# Designing a nanobody against a Ciona ubiquitin-like protease

Target, a ubiquitin-like protease family profile domain-containing protein from Ciona: MKMDEIVLSYHDSLLRKSDLSLLEAGNWLNDKLIGFMFEYYQNEIFAENAEKVSFLDPDFVQLIKLLPDTDIEGLISPLNLGTKRLIFLPINNNPDPEAGGSHWSLLVLDQDLNIFEHYDSYGDTNYLVAVEVASKFSSILKSQVKKVPTPQQCNGSDCGVYVIKIALLIGQSKLRSSPWKPDQLTYDIISRERENMKELILSKAGSS

Starting nanobody, numbered sequentially along the chain: EVQLVESGGGLVQAGGSLRLSCVASGITKDSPRMAWYRQPPGNERDWVATIYYDLPFYADSVKGRFTVSRDNAKNTLYLQMNSLEPEDTATYYCWDRRYDIWGQGTLVTVSS

This is the structural model for those sequences.
Amino acid sequence: MKMDEIVLSYHDSLLRKSDLSLLEAGNWLNDKLIGFMFEYYQNEIFAENAEKVSFLDPDFVQLIKLLPDTDIEGLISPLNLGTKRLIFLPINNNPDPEAGGSHWSLLVLDQDLNIFEHYDSYGDTNYLVAVEVASKFSSILKSQVKKVPTPQQCNGSDCGVYVIKIALLIGQSKLRSSPWKPDQLTYDIISRERENMKELILSKAGSS
Amino acid sequence: EVQLVESGGGLVQAGGSLRLSCVASGITKDSPRMAWYRQPPGNERDWVATIYYDLPFYADSVKGRFTVSRDNAKNTLYLQMNSLEPEDTATYYCWDRRYDIWGQGTLVTVSS
């Protein structure tokens, strides 16, 4: 595979021109873009809440899926995940890292409410995967996964954008008492989010 | 240019040992995760072992026999393989999460 130019190096995230191009309308977001945005949320947007929240990289969730159940605590405990009020887990239904066929949704572990919430912008596509991932966190929280009514995407490509935007809105609501409404997830807002992400990435690339 | 180059593969008798190395060149920051995968002849690529920061994890089929480690000063990931079985015959690949790149692989053949 041909390597293309690195656009941004941000903590553990590295984005190339090909990753950035996926922000154009009609393209699926990959794990690199979701991972970068979650790292941005963790280190900047919600920095003052760092001890209370974890925005997990999609790659971390894939590692959880690979591990035998007997090994999960060896990953969770050293990262102090048990002390977090909120844990945001991006869910992908494809066990392989390869492109194609993937659907993104969001699982939120909420220790204040003692519940898992699952947000899926395309029906219940990822619910069973979300339940399986939630079961791996039983040392932190042993609870059912609630299907949260979620605005539905009107195309086949925006699921990753919904994950990113919903994670932001939930973080603002639960950590800053800034409630959100479904009309904050309209087609126009989701489309603008792609442009907002592109501007953010280019701004950080220019300052480095 | 960032590259991963595996080495240390070869032919070994069942019960024997090999140590694989994966040297990363052109990197500027250590990756949060590196992993070993293997592809047996005619089969799909299987996960073998992961190092997440400094925490090692293993597939059930190799637990107790294989040890993953890394030396960040040398930009090298290691896989120590002991008690090798013919079923361990595969091309072994190194993968780096940060750069999202694979090495070219090193062939391990375990004879009975």
């Amino acid at each position: 595979m041909k390597m293309d130019e690195i656009v941004l190096s941000y903590h553990d995230s590295l984005l190339r021109k090909s990753d950035l191009s996926l922000l154009e309308a009609g393209n699926w977001l990959n794990d690199k873009l979701i991972g970068f945005m979650f790292e941005y949320y963790q280190n900047e947007i919600f920095a003052e809440n760092a001890e209370k929240v974890s925005f997990l990289d999609p790659d971390f969730v894939q590692l959880i899926k690979l591990l035998p159940d007997t090994d999960i605590e060896g990953l969770i405990s050293p990262l102090n995940l048990g002390t977090k009020r909120l844990i945001f887990l991006p869910i992908n239904n494809n066990p392989d890292p390869e492109a194609g066929g993937s659907h993104w949704s969001l699982l939120v572990l909420d220790q204040d409410l003692n519940i898992f919430e699952h947000y899926d912008s395309y029906g219940d596509t990822n619910y069973l995967v979300a339940v399986e991932v939630a079961s791996k966190f039983s040392s932190i929280l042993k609870s059912q996964v609630k299907k949260v009514p979620t605005p539905q995407q009107c195309n086949g490509s925006d699921c990753g954008v919904y994950v990113i935007k919903i994670a932001l809105l939930i973080g603002q609501s639960k950590l800053r008492s800034s409630p959100w409404k479904p009309d904050q997830l309209t087609y126009d807002i989701i489309s603008r989010e792609r442009e907002n992400m592109k501007e953010l990435i280019l701004s950080k690339a220019g300052s480095s | 240019e960032v590259q991963l180059v595996e080495s240390g593969g070869g032919l070994v008798q069942a019960g024997g040992s090999l140590r694989l190395s994966c040297v990363a060149s052109g990197i500027t920051k250590d990756s949060p995760r590196m992993a070993w995968y293997r592809q047996p002849p005619g089969n799909e690529r299987d996960w073998v072992a992961t190092i997440y920061y400094d925490l090692p994890f293993y597939a059930d089929s190799v637990k107790g026999r294989f040890t993953v480690s890394r030396d960040n000063a040398k930009n090298t990931l290691y896989l120590q393989m002991n008690s090798l079985e013919p079923e361990d015959t595969a091309t072994y690949y190194c993968w780096d999460r940060r750069y999202d790149i694979w090495g070219q692989g090193t062939l391990v053949t375990v004879s009975s």

All structures and changes in binding described here come from computation, not experiment.

## Variant 1

Problem: What happens when the nanobody receives L55→V in CDR2, with R98→L and D100→Q in CDR3?

Solution: Predicted affinity is much lower. R98 hydrogen-bonds to target S9 and the H11 backbone, whereas leucine only rests against S13 and L14. V55 trades target P78 for L75, Q100 leans on target K32, and nanobody K29 loses its salt bridge to target D12. The missing polar contacts may outweigh the new packing.

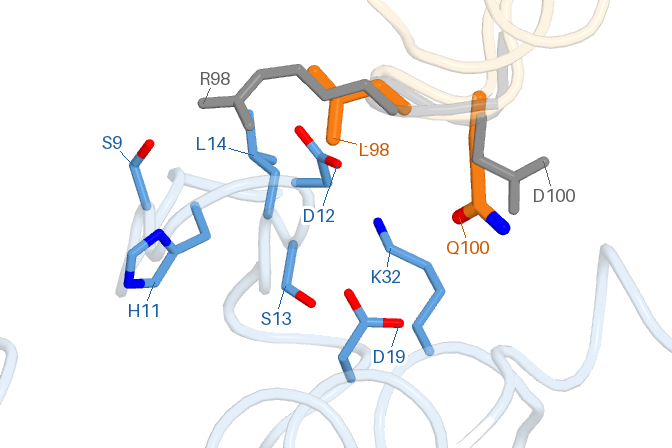
R98→L and D100→Q near target S9, H11, L14 and K32, with old side chains gray, new ones orange and target residues blue. In every panel, a dashed line is a polar contact in that particular model; the description keeps to bonds found in a majority of the models.

## Variant 2

Problem: How does M34→R in CDR1 fare alongside L55→F and P56→T in CDR2?

Solution: The variant comes out behind in the prediction. F55 meets target P78 as leucine does, and positions 34 and 56 make no lasting contact before or after. Nanobody F57 leaves target G74, while the CDR3 backbone gains hydrogen bonds to target K32. These changes offer no clear explanation.

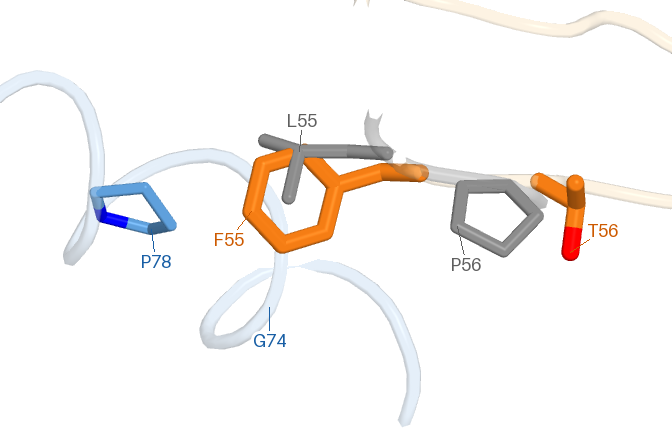
L55→F and P56→T beside target G74 and P78.

## Variant 3

Problem: What follows from F57→I in CDR2, with W95→A and Y99→D in CDR3?

Solution: The modelled interface deteriorates sharply, and the nanobody cannot be placed reliably. In the parent sequence, F57 covers target L67, G74 and L75, W95 grazes target D59, and Y99 lies against target L14. Removing three aromatic rings and putting a charge beside a leucine could each contribute.

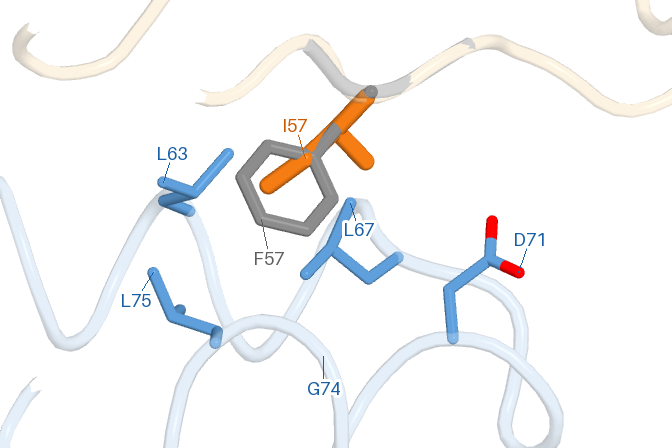
F57→I, laid onto the parent's pose, near target L67, G74 and L75.

## Variant 4

Problem: What do R98→V and D100→W do to CDR3?

Solution: The pair is predicted to diminish binding greatly. W100 adds packing against target D31 and K32. V98 still touches target L14 but cannot make arginine's hydrogen bonds to S9 and H11, and nanobody K29 again loses its salt bridge. As in variant 1, nonpolar contact seems a poor substitute.

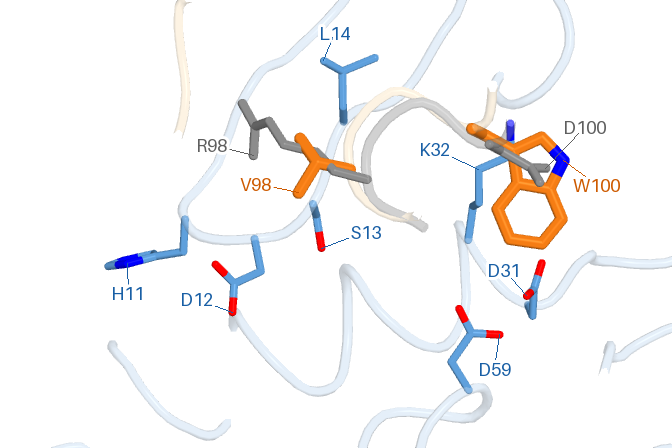
R98→V and D100→W near target H11, L14, D31 and K32.

## Variant 5

Problem: What if Y53→E in CDR2 accompanies R98→G?

Solution: This variant falls far behind in the prediction, with no trustworthy binding arrangement. Y53 hydrogen-bonds to target D12 in the parent, so glutamate may bring two negative charges together. Glycine also removes the side chain that reaches target S9, H11 and L14.

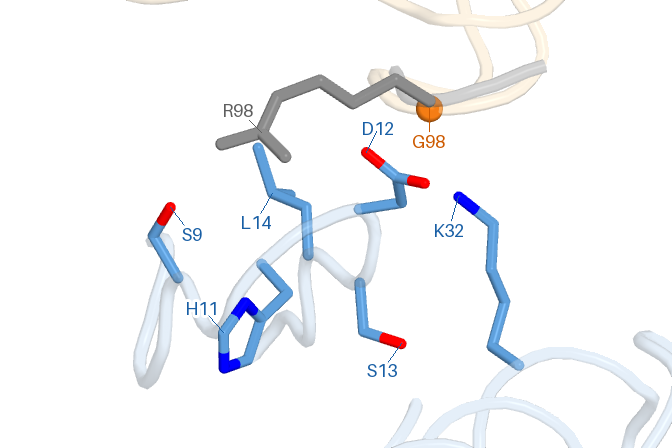
R98→G beside target S9, H11 and L14.

## Variant 6

Problem: How does the nanobody respond to Y52→W and F57→I in CDR2, plus R97→V in CDR3?

Solution: Predicted affinity drops steeply. W52 retains target F60, L63 and L75 but loses L79, and I57 keeps only L67. V97 hydrogen-bonds to target K32 through its backbone but gives up arginine's salt bridges to target D31, D57 and D59. Leaving this acidic cluster without that positive charge is probably costly.

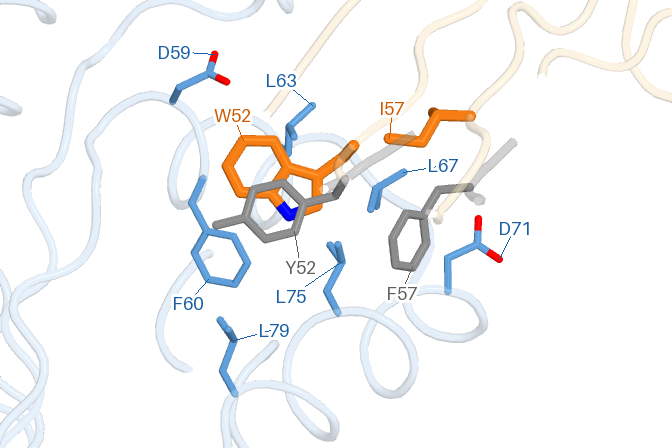
Y52→W and F57→I among target F60, L63, L67, L75 and L79.

## Variant 7

Problem: What comes of R33→K in CDR1, with T50→D and F57→I in CDR2?

Solution: The modelled interface deteriorates badly, leaving the nanobody's position uncertain. Lysine keeps the charge R33 uses to pair with target D59 but has a shorter reach. D50 puts a charge where threonine brushes target L63, and position 57 loses its ring. Their separate effects cannot be told apart.

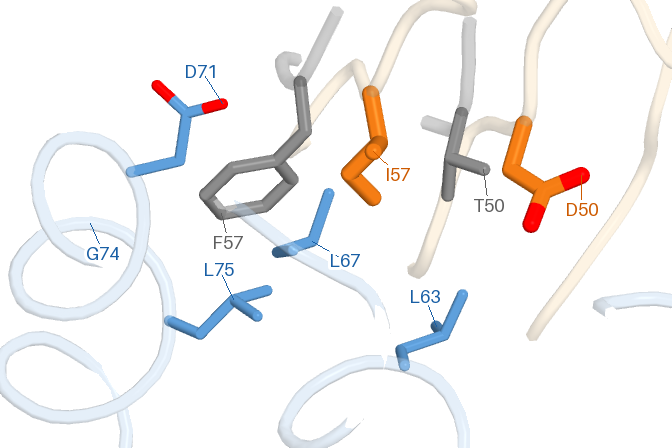
F57→I and T50→D, laid onto the parent's pose, near target L63, L67 and L75.

## Variant 8

Problem: What is the effect of Y53→R, L55→Q and F57→G, all in CDR2?

Solution: They are predicted to boost binding, and this becomes the parent sequence. R53 turns a hydrogen bond with target D12 into a salt bridge, Q55 keeps target P78, and G57 surrenders the ring's packing. The nanobody shifts: its R33 gains target D57 and F60 but leaves L63, while its K29 loses bonds to target H11 and D12. Better charge pairing and room to resettle may both help.

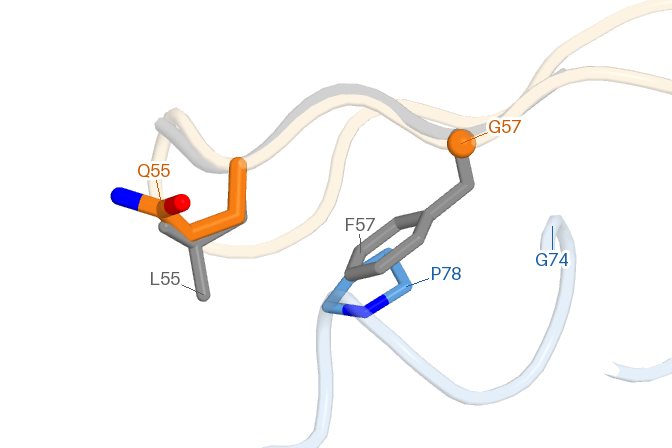
F57→G and L55→Q near target G74 and P78, with the old nanobody laid onto the new pose.

## Variant 9

Problem: How do R33→E, Y52→F and Y99→F, one in each CDR, compare with this parent?

Solution: Predicted affinity is far lower, and no dependable pose emerges. R33 pairs with target D57 and D59, which would likely repel glutamate. The other mutations remove hydroxyls from rings that touch target L79 and L14.

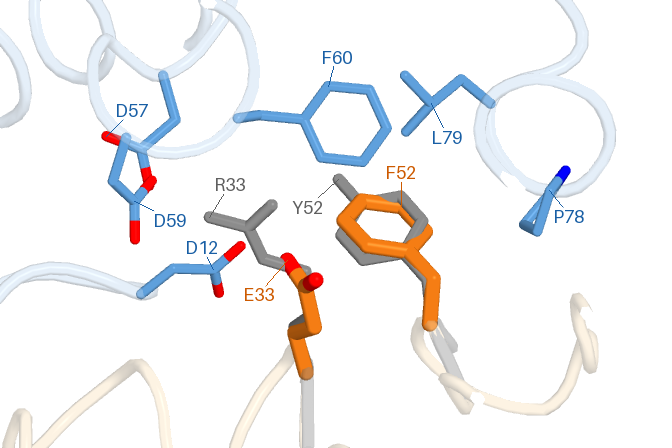
Y52→F and R33→E, laid onto the parent's pose, near target D57, D59 and L79.

## Variant 10

Problem: What results from K29→T in CDR1 and A59→H in CDR2?

Solution: The modelled interface deteriorates. The old residues only skim target H11 and D71, and neither replacement holds a contact. The nanobody shifts, however, and its R33 loses target D57 and F60, suggesting an indirect cost.

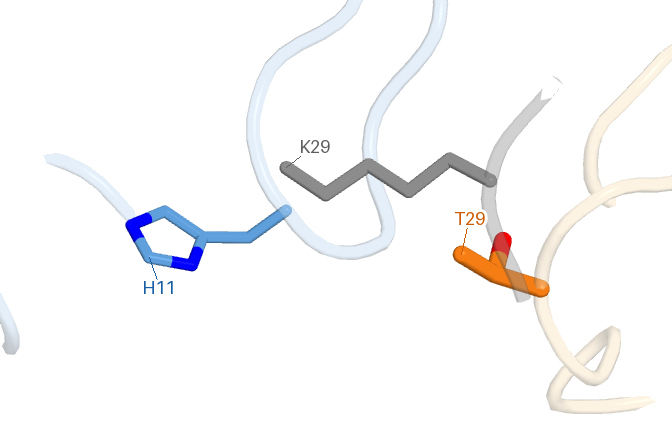
K29→T beside target H11.

## Variant 11

Problem: What happens when R33→S joins Y52→F and Y99→F?

Solution: The variant comes out well behind in the prediction, again without a reliable placement. Serine is neutral, so repulsion alone cannot explain both this result and variant 9. Losing R33's salt bridges and its contact with target F60 is a plausible cause, but both variants also share the phenylalanines.

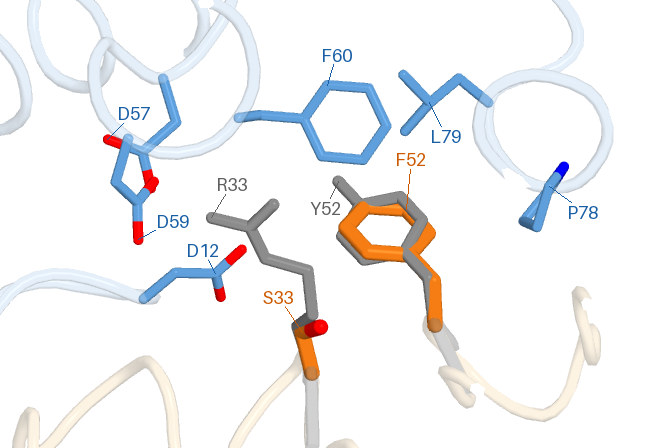
Y52→F and R33→S, laid onto the parent's pose, near target D57, D59, F60 and L79.

## Variant 12

Problem: What about P32→H in CDR1, P56→E in CDR2 and Y99→F in CDR3?

Solution: Predicted affinity is essentially unchanged, and the parent stays. H32 touches target D12 as proline does, E56 remains peripheral near target P78, and F99 preserves contact with target L14. Y99's hydroxyl looks dispensable, which points to positions 33 or 52 in variants 9 and 11.

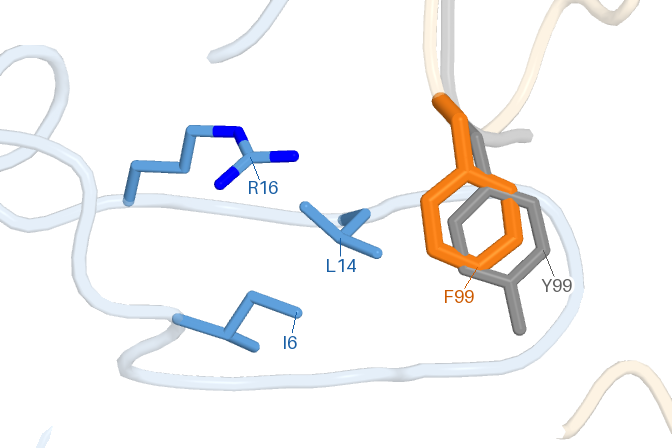
Y99→F near target I6, L14 and R16.

## Variant 13

Problem: How do D30→P and P32→Y affect CDR1?

Solution: The modelled interface improves, and both mutations carry forward. Proline at 32 only touches target D12, while tyrosine packs against and hydrogen-bonds to both H11 and D12. Unlike proline, it also has a backbone NH to donate. Nanobody R33 gains a backbone bond to target D12, and R97 a salt bridge to target D59. Position 30 has no lasting contact either way, though proline may stiffen the loop.

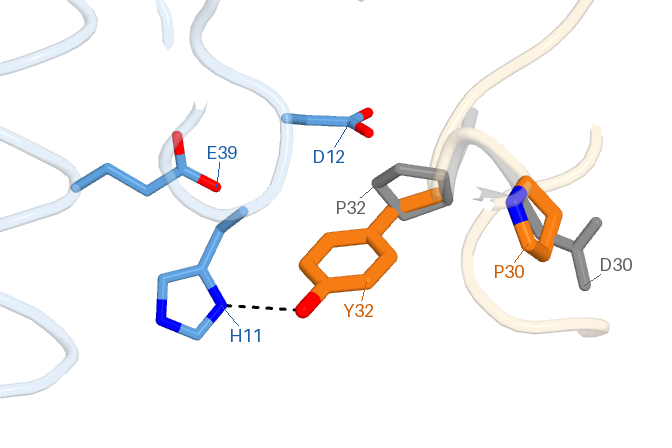
P32→Y and D30→P near target H11, D12 and E39.

## Variant 14

Problem: What if Y32→P, R53→Y and G57→F restore three starting residues?

Solution: The reversal is predicted to diminish binding severely. Y53 bonds to target D12, and F57 packs against target L67, D71 and L75. However, P32 loses tyrosine's hydrogen bonds, and in the shifted pose nanobody R33 loses its links to target D12, D57 and F60. The CDR1 contacts appear to matter more than the recovered packing.

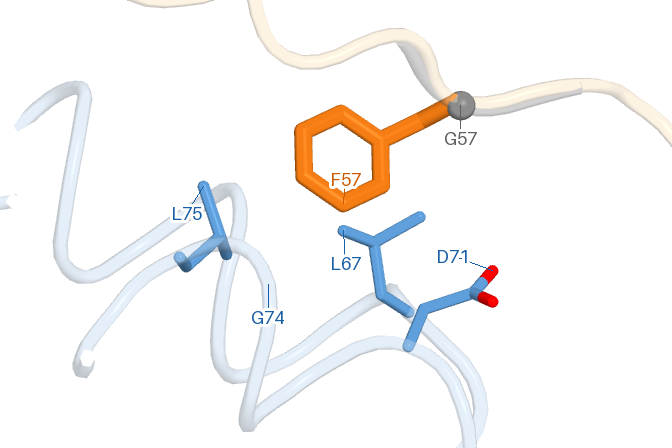
G57→F near target L67, D71 and L75, with the old nanobody laid onto the new pose.

## Variant 15

Problem: Where do Y32→H, G57→R and A59→N leave the design?

Solution: It lands far behind in the prediction. H32 lacks tyrosine's hold on target H11 and D12, and N59 makes no persistent contact. R57 reaches target L67, D71 and L75, but the pose shifts and nanobody R33 loses the same links as in variant 14. Bulk at 57 may displace CDR1, although both variants also remove Y32.

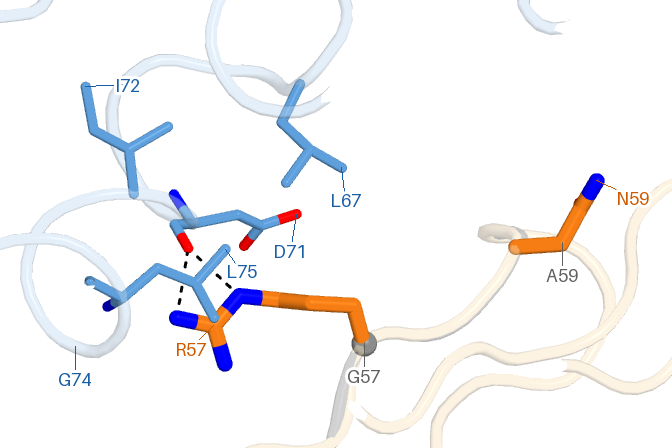
G57→R and A59→N near target L67, D71 and L75, with the old nanobody laid onto the new pose.

## Variant 16

Problem: What does Y58→S in CDR2 do together with R97→K and D100→V in CDR3?

Solution: Predicted affinity is higher, making this the new parent sequence. K97 keeps salt bridges to target D57 and D59, adds contact with D12, and avoids arginine's close approach to the positive target K32. That may offset V100 losing aspartate's salt bridge to the same lysine. Position 58 only grazes target G74 with either residue. No mutation can be credited alone.

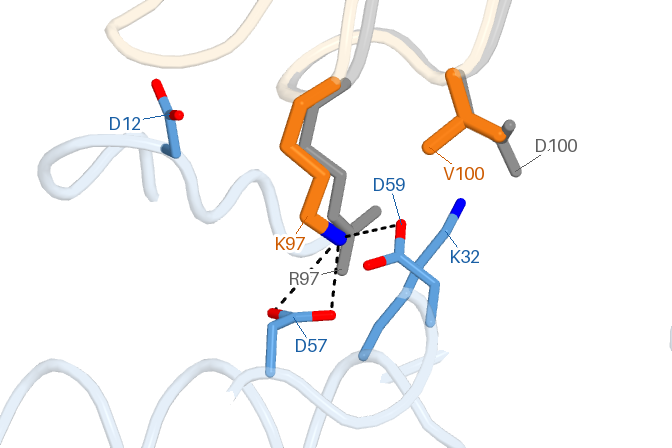
R97→K and D100→V near target D12, K32, D57 and D59.

## Variant 17

Problem: How does the parent respond to R33→M and R98→K?

Solution: The modelled interface deteriorates. M33 keeps the backbone bond to target D12 and contact with F60, but cannot form a salt bridge with D59. K98 hydrogen-bonds to target S9 and H11 yet lacks arginine's salt bridge to D12. Nanobody K97 also loses its bridge to target D59, so weaker charge pairing is the likely cause.

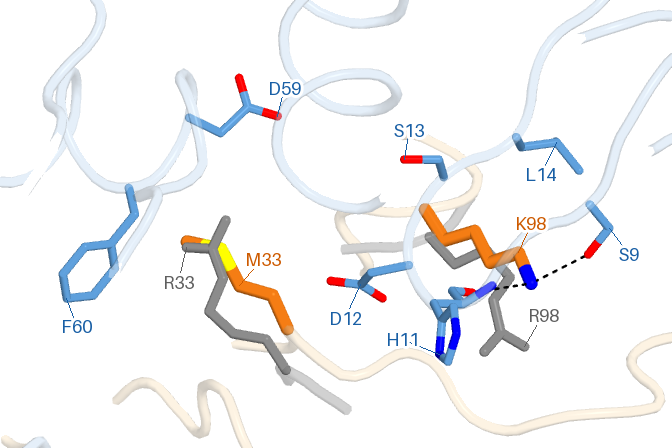
R98→K and R33→M near target S9, H11, D12, D59 and F60.

## Variant 18

Problem: What is the outcome of A59→V and R98→F?

Solution: These mutations are predicted to diminish binding, and the nanobody adopts a different pose. F98 lies against target D12, S13 and L14, with a backbone bond to K32, but loses arginine's hydrogen bond to H11 and salt bridge to D12. V59 stays marginal, brushing target P68 instead of D71. The polar losses probably matter most.

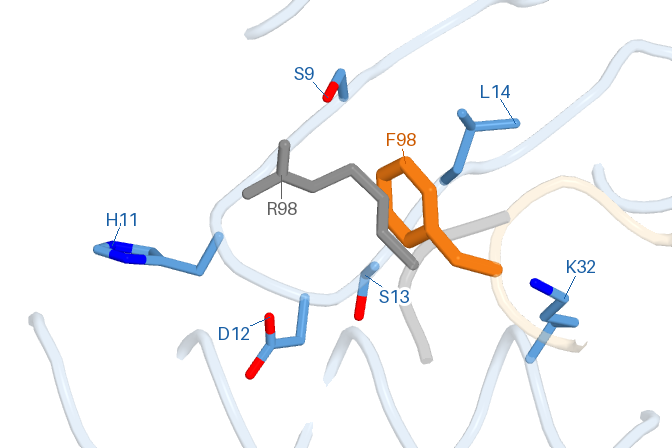
R98→F near target H11, D12, S13, L14 and K32.

## What the predictions favor

The best design is variant 16, which also carries the mutations of variants 8 and 13. Its interface is modelled with confidence, and its predicted affinity is far higher than the starting nanobody's.

Final nanobody: EVQLVESGGGLVQAGGSLRLSCVASGITKPSYRMAWYRQPPGNERDWVATIYRDQPGSADSVKGRFTVSRDNAKNTLYLQMNSLEPEDTATYYCWDKRYVIWGQGTLVTVSS

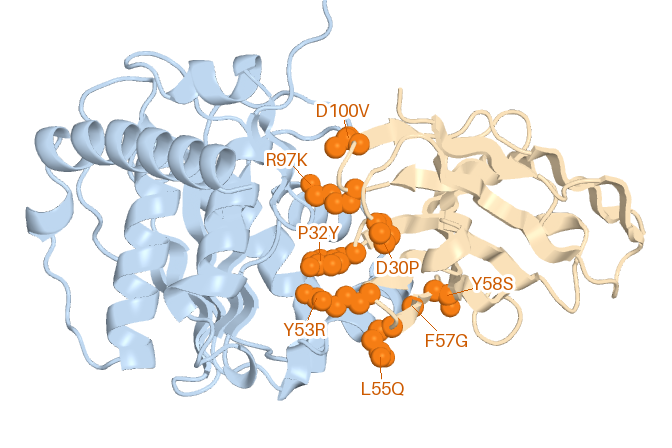
The final complex, with the target pale blue, the nanobody pale orange and side chains that differ from the start as orange spheres.

The predictions favor positive and hydrogen-bonding side chains facing target H11, D12, D57 and D59. On the nanobody, that means tyrosine at 32, arginine at 33 and 98, and a positive residue at 97, where the best design has lysine. Every variant replacing R33 or R98 falls behind, even with lysine, though always alongside other mutations.

Nonpolar packing completes the modelled interface. Framework W47 covers target L67, G74 and L75, Y52 meets target L79, and Q55 rests on target P78. At 99, either tyrosine or phenylalanine suits target L14.

The predictions argue against acidic residues facing the target's aspartates, against trading salt bridges for hydrophobic bulk at 33, 97 or 98, and, more tentatively, against a large side chain at 57 in the final pose.